# Side-chain changes in a minibinder against a DUF6985 domain

The target is a DUF6985 domain-containing protein from Bacillales.

Target sequence: MKKINHELFGEIVHDLYWSGQQKITIFGQEKMVSLTIDGEEADLIPKVQEEAYRKFITDINKLTKEAEQAIFEYYKEEYMEYRDMVGDESADKIAPFIKTIQELGKLVEPVGLSILPDFEDGIRRVGLIFNCTWEEDGVGVKFENEQVVEVGYQDIVI

Starting binder sequence: QERLEDREEEDSEDLNEALRRFKLYAKYNPNNPFSPELFELVLKKQSAELIEEILELLRLYRELKRKYKIKNFDKDFFDYLEKLLSEE

Nothing here is measured in a laboratory: the structures are modelled, and every effect is judged from the predicted interface.

## The hydrophobic patch and the loop after helix 2

With Y28F and R66K, the binder's predicted affinity for the target rises. In helix 2, F28 rests on the same largely apolar target surface as the tyrosine (S34, V111, G112, I129 and I158), which may suit a ring without a hydroxyl. In helix 4, K66 keeps the salt bridge to the target's E78 but loses the one to E81. Neither change can be credited alone, and both enter the parent sequence, the best design so far.

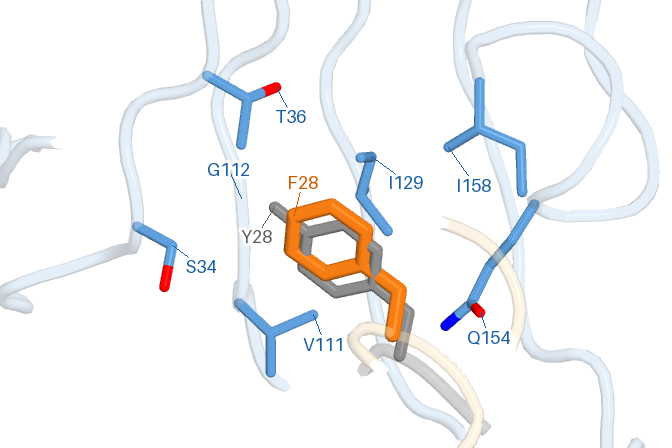
Y28F beside the target's V111, G112, I129 and I158, with the old side chain gray, the new one orange and target residues blue. Throughout, dashed lines are the polar contacts of just the one model drawn; only those that persist from model to model count as bonds in the text.

The combination of F28A, R62Y and K69V is predicted to be strongly destabilizing for binding. The complex cannot be modelled with confidence, so only the former contacts are informative. Alanine removes the ring from the apolar patch, tyrosine cannot reproduce R62's salt bridges to the target's D137 and D155, and valine shortens a side chain that reached its D84 and M85. The parent sequence stands.

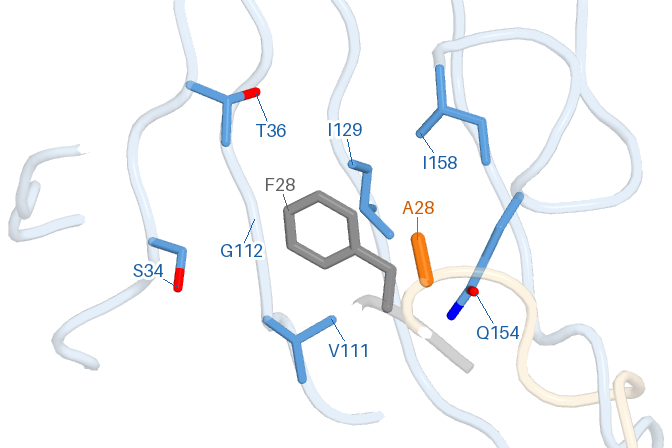
F28A, laid onto the earlier design's pose, with the target's V111, I129 and I158.

The N29T, P30Q variant is predicted to bind the target better. In the loop after helix 2, T29 trades the asparagine's hydrogen bond to the target's Q154 for bonds to D137 and the E136 backbone. Where proline made no lasting contact, Q30 lies against the target's N131, bonds to the C132 backbone and pairs backbone to backbone with E136. Replacing proline frees an amide hydrogen, which plausibly helps this network form. Both changes are carried forward.

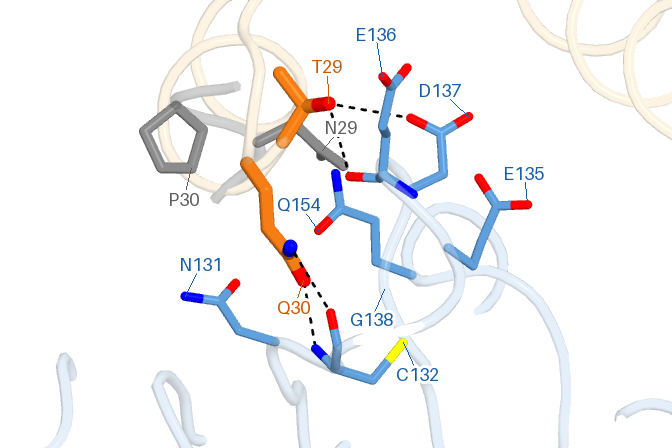
N29T and P30Q with the target's N131, C132, E136 and D137.

## The flanks of helices 2 and 4

The variant carrying E13K, E17F and K69R shows a predicted gain in affinity. The binder's E17, in helix 2, sat near the target's like-charged D38, whereas F17 only grazes D38 and P117. Position 13 stays clear of the target, and the loop residue R69 meets its D84 and M85 as lysine did. Relief of repulsion from an acidic surface is a reasonable, though untested, explanation. All three changes join the parent sequence.

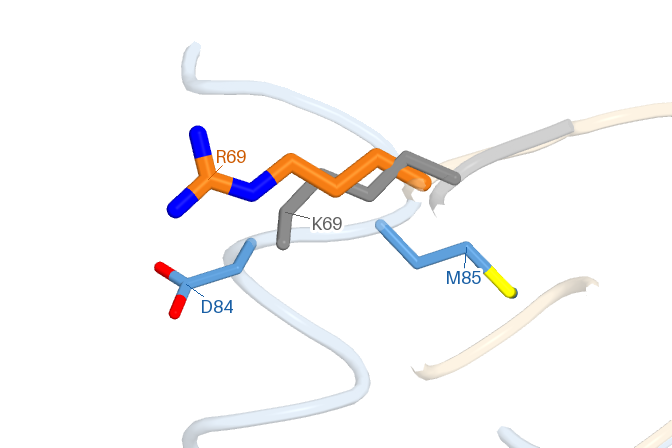
K69R with the target's D84 and M85.

With K27R and F73M, predicted affinity falls. In helix 2, K27 only brushes the target's Y17 and S34, while R27 hydrogen-bonds to both and to S19. However, the binder's T29 loses its bonds to the target's E136 and D137, and M73 in helix 5 gives up a faint contact with E136. The new bonds may come at the expense of the neighbouring loop. Neither change is kept.

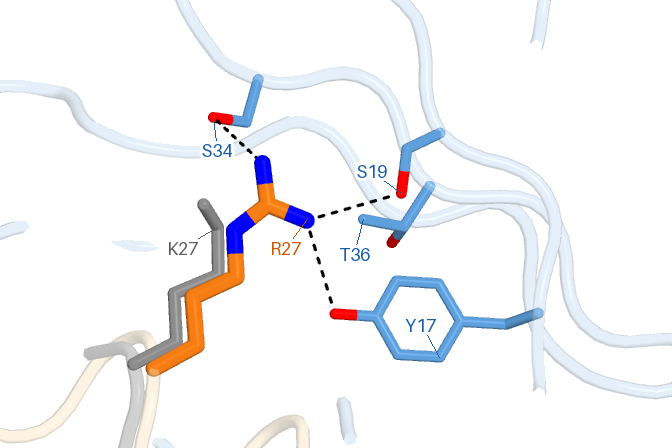
K27R with the target's Y17, S19 and S34.

Together, L19V, E63T and K66R are predicted to destabilize binding greatly. The shorter V19 in helix 2 hardly reaches the target's L16, and T63 in helix 4 loses the glutamate's hydrogen bond to the target's Y153. R66 regains the salt bridge to E81 and bonds to Y153, which apparently does not compensate for the two shortened side chains. The parent sequence is retained.

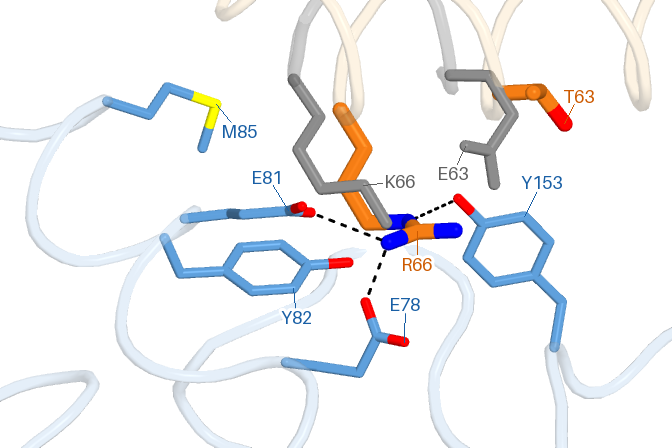
K66R and E63T with the target's E78, E81, Y82 and Y153.

The K13Y, K23H variant is predicted to bind the target less well. Position 13 remains out of contact, and H23 in helix 2 touches the target's L16 as lysine did, so the direct contacts do not explain the result. Each change does remove a positive charge from a binder facing an acidic target, which may contribute. Both are discarded.

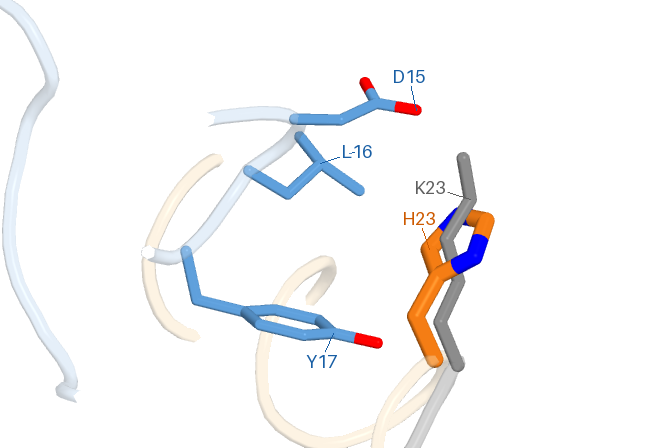
K23H with the target's D15, L16 and Y17.

The variant with N16Y, Q30T and N31Y shows a large predicted loss of affinity. The binder's N16, in helix 2, bonded only to the target's E40, whereas its tyrosine replacement contacts the target's L16, G39 and E40. The binder's R20, though, loses its salt bridge to E40. In the loop, T30 no longer bonds to the target's C132 backbone, and Y31 loses the asparagine's bond to E136. These losses seem to outweigh the added surface, and the variant is dropped.

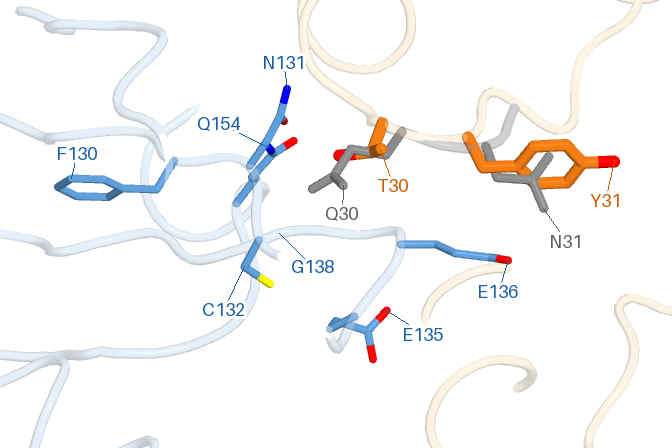
Q30T and N31Y with the target's N131, C132 and E136.

With N16R and K27Q, the modelled affinity decreases. R16 turns the hydrogen bond with the target's E40 into a salt bridge, and Q27 bonds to the target's Y17. Both look favourable locally, but T29 again loses its bonds to the target's E136 and D137, as it did with R27. A shift in that loop may therefore be the cost. The parent sequence is unchanged.

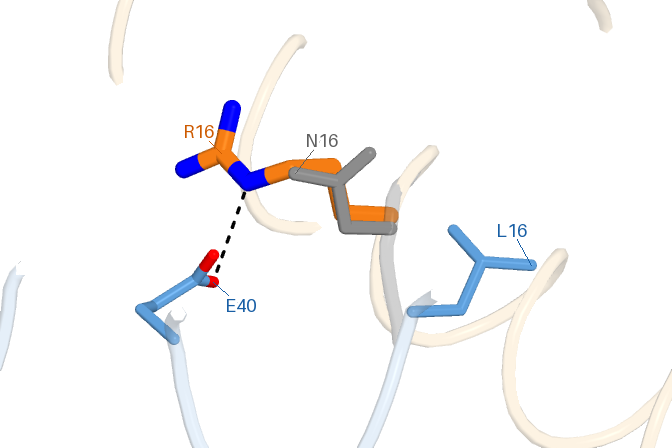
N16R with the target's L16 and E40.

## Apolar contacts and the acidic loops

The pairing of L19A and R62E is predicted to be highly destabilizing for binding. A19, like valine before it, largely loses touch with the target's L16. In helix 4, R62 formed a salt bridge with the target's D137, whereas E62 places a negative charge beside E135, E136 and D137. Repulsion probably contributes, although the charge reversal is not tested alone. Neither change is adopted.

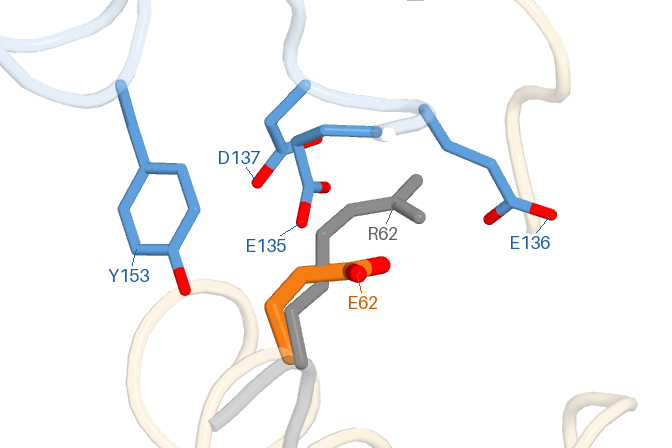
R62E with the target's E135, E136 and D137.

The L24A, E63K variant is predicted to bind far more weakly. L24 in helix 2 spans the target's Y17, T36 and I158, but alanine reaches only Y17 and probably leaves a gap. K63 abandons the target's Y153 altogether, which suggests that a positive charge is not useful everywhere on this acidic protein. The parent sequence stands.

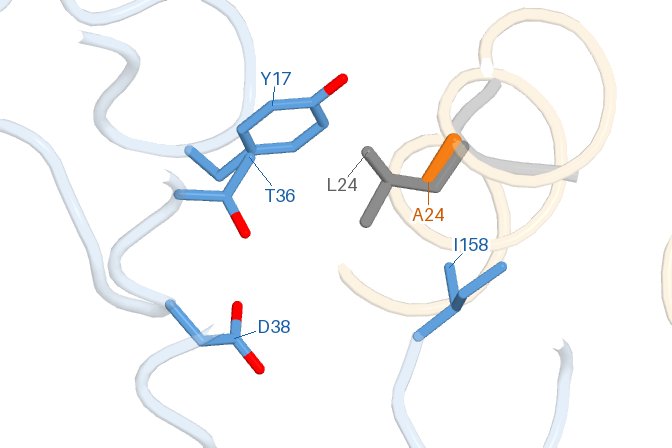
L24A with the target's Y17, T36 and I158.

The variant combining R20L, F28E and R59M suffers a large predicted loss of affinity, and no reliable binding arrangement emerges. In the parent sequence, R20 in helix 2 forms a salt bridge with the target's E40, and R59 in helix 4 forms one with D155. Apolar replacements can make neither, while E28 would put a charge against the target's V111 and I129. Any of these could be responsible, and none is kept.

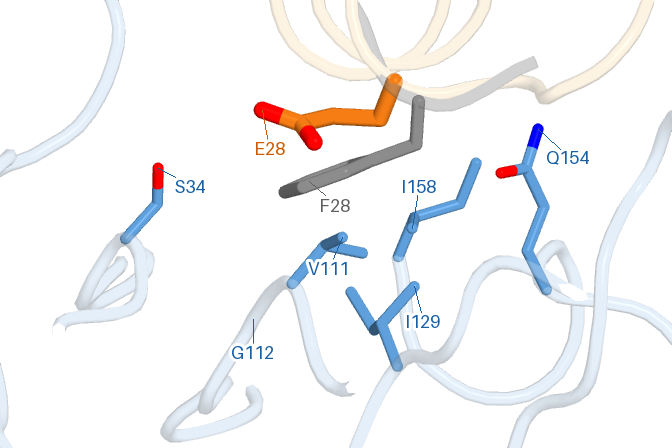
F28E, laid onto the earlier design's pose, with the target's V111, I129 and I158.

## The periphery and the polar contacts of helix 2

With Q46R and D74L, predicted affinity rises. Neither the loop position 46 nor position 74 in helix 5 holds a contact with the target, before or after. Elsewhere, the binder's K65 comes to rest on the target's M85, and R69 bonds to the M85 backbone, while some other contacts lapse. The cause is unclear, although both changes make the binder's net charge more positive. They are carried into the parent sequence.

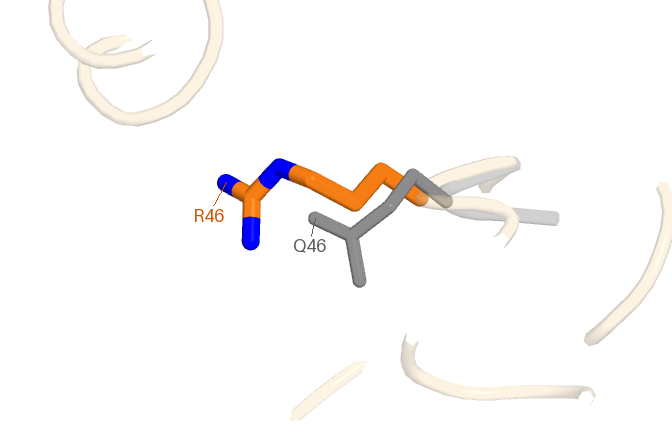
Q46R, with no target residue close enough to be drawn.

Taken together, N16D, R20L and R69Q are predicted to be strongly destabilizing for binding. D16 replaces a hydrogen bond to the target's E40 with a like-charge encounter. L20 still touches the target's Y17 and D38 but loses the salt bridges to D38 and E40, and Q69 loses the bonds to the backbone of D84 and M85. All three plausibly erode complementarity with the acidic surface, and they are discarded.

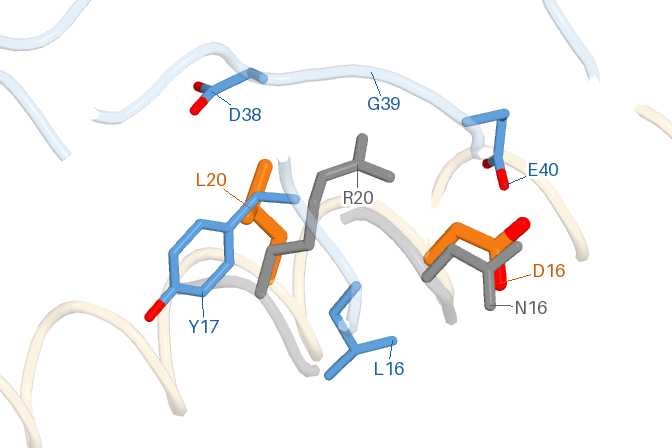
R20L and N16D with the target's Y17, D38 and E40.

The K27R, S47K variant is predicted to bind the target much worse. R27 again bonds to the target's Y17, S19 and S34, and T29 again loses D137. K47 sits in a loop away from the target, as serine did. The recurring pattern casts suspicion on R27 and suggests that added positive charge is not sufficient. The parent sequence is retained.

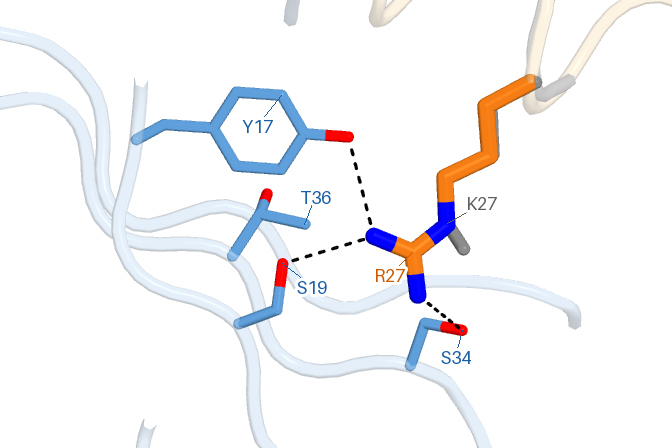
K27R with the target's Y17, S19 and S34.

The variant with K23H and Y25L shows a large predicted drop in affinity. In the current parent sequence, K23 holds the target's D15 through a salt bridge and a backbone hydrogen bond, which histidine exchanges for a bond to Y17. L25 in helix 2 keeps contact with the target's I158 but lacks the tyrosine's hydroxyl for bonding to D137, and T29 also loses D137. Weaker attachment at both aspartates is a likely cause, and neither change is kept.

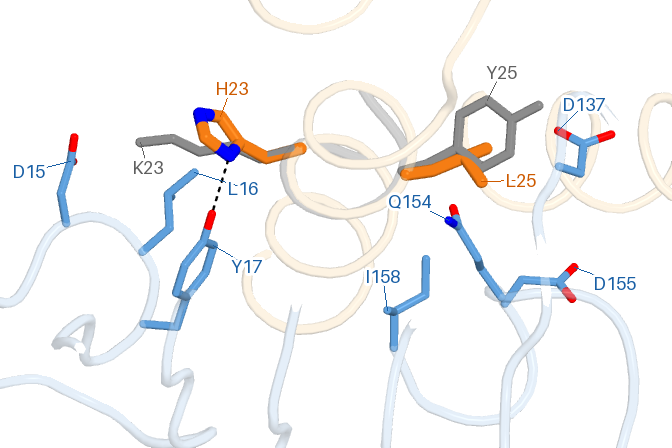
K23H and Y25L with the target's D15, Y17, D137 and I158.

With Y25L and K27R, predicted affinity falls sharply. R27 makes its usual bonds to the target's Y17, S19 and S34, but L25 and T29 both lose the target's D137, and N31 loses its bond to E136. New salt bridges from the binder's R62 and K65 apparently cannot offset the loosened hold on this acidic loop. The parent sequence stands.

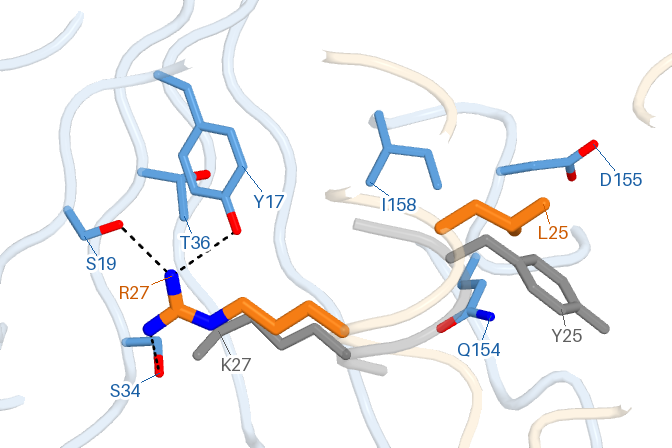
Y25L and K27R with the target's Y17, S19, S34 and I158.

The pairing of K27R and K45V is predicted to be severely destabilizing for binding, and the binder cannot be placed with confidence. K45 in helix 3 had no lasting target contact and K27 only a light one, so the parent's contacts do not explain the result. Every variant containing R27 fares worse, though none isolates it. Both changes are discarded.

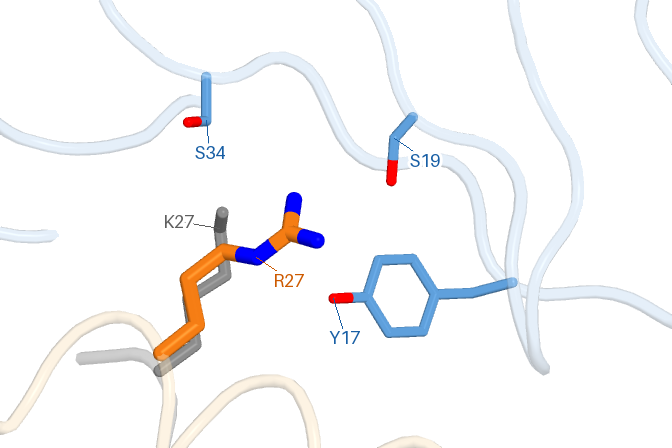
K27R with the target's Y17, S19 and S34.

## The interface as a whole

The best design overall carries E13K, E17F, Y28F, N29T, P30Q, Q46R, R66K, K69R and D74L. Its interface is modelled with confidence, and it is predicted to bind far better than the starting design.

Final binder sequence: QERLEDREEEDSKDLNFALRRFKLYAKFTQNNPFSPELFELVLKKRSAELIEEILELLRLYRELKKKYRIKNFLKDFFDYLEKLLSEE

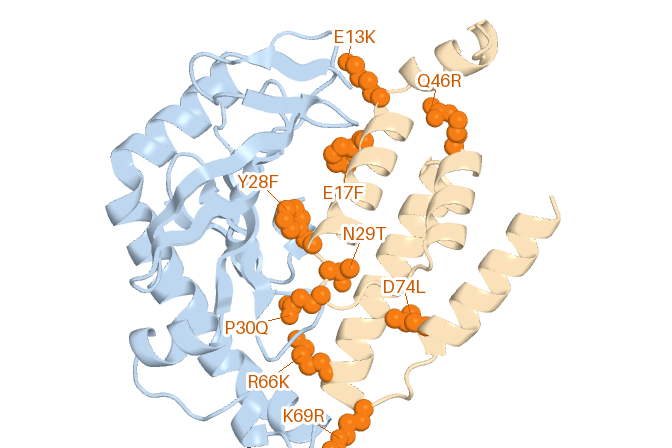
The final complex, with the target pale blue, the binder pale orange and the side chains that differ from the start shown as orange spheres.

Because the changes come in groups, preferences at single positions remain inferences. The predictions favor substantial apolar side chains along helix 2: L19 against the target's L16, L24 across Y17, T36 and I158, and F28 over V111, G112 and I129. They also favor hydrogen-bonding residues at binder positions 25 and 29 to 31, where Y25, T29, Q30 and N31 hold the target's C132, E136 and D137.

Around these contacts, the models prefer long basic side chains facing target acids: R20 with D38 and E40, K23 with D15, R59 with D155, R62 with E135 to D137, K66 with E78, and R69 beside D84 and M85. The binder's N16 and E63 supply hydrogen bonds to the target's E40 and Y153, respectively.

The predictions disfavor shrinking the apolar residues, removing the basic ones, and placing acids at binder positions 16, 17, 28 or 62. They also favor leaving lysine at position 27, where replacements that add hydrogen bonds repeatedly coincide with a poorer hold on the target's E136 and D137 loop.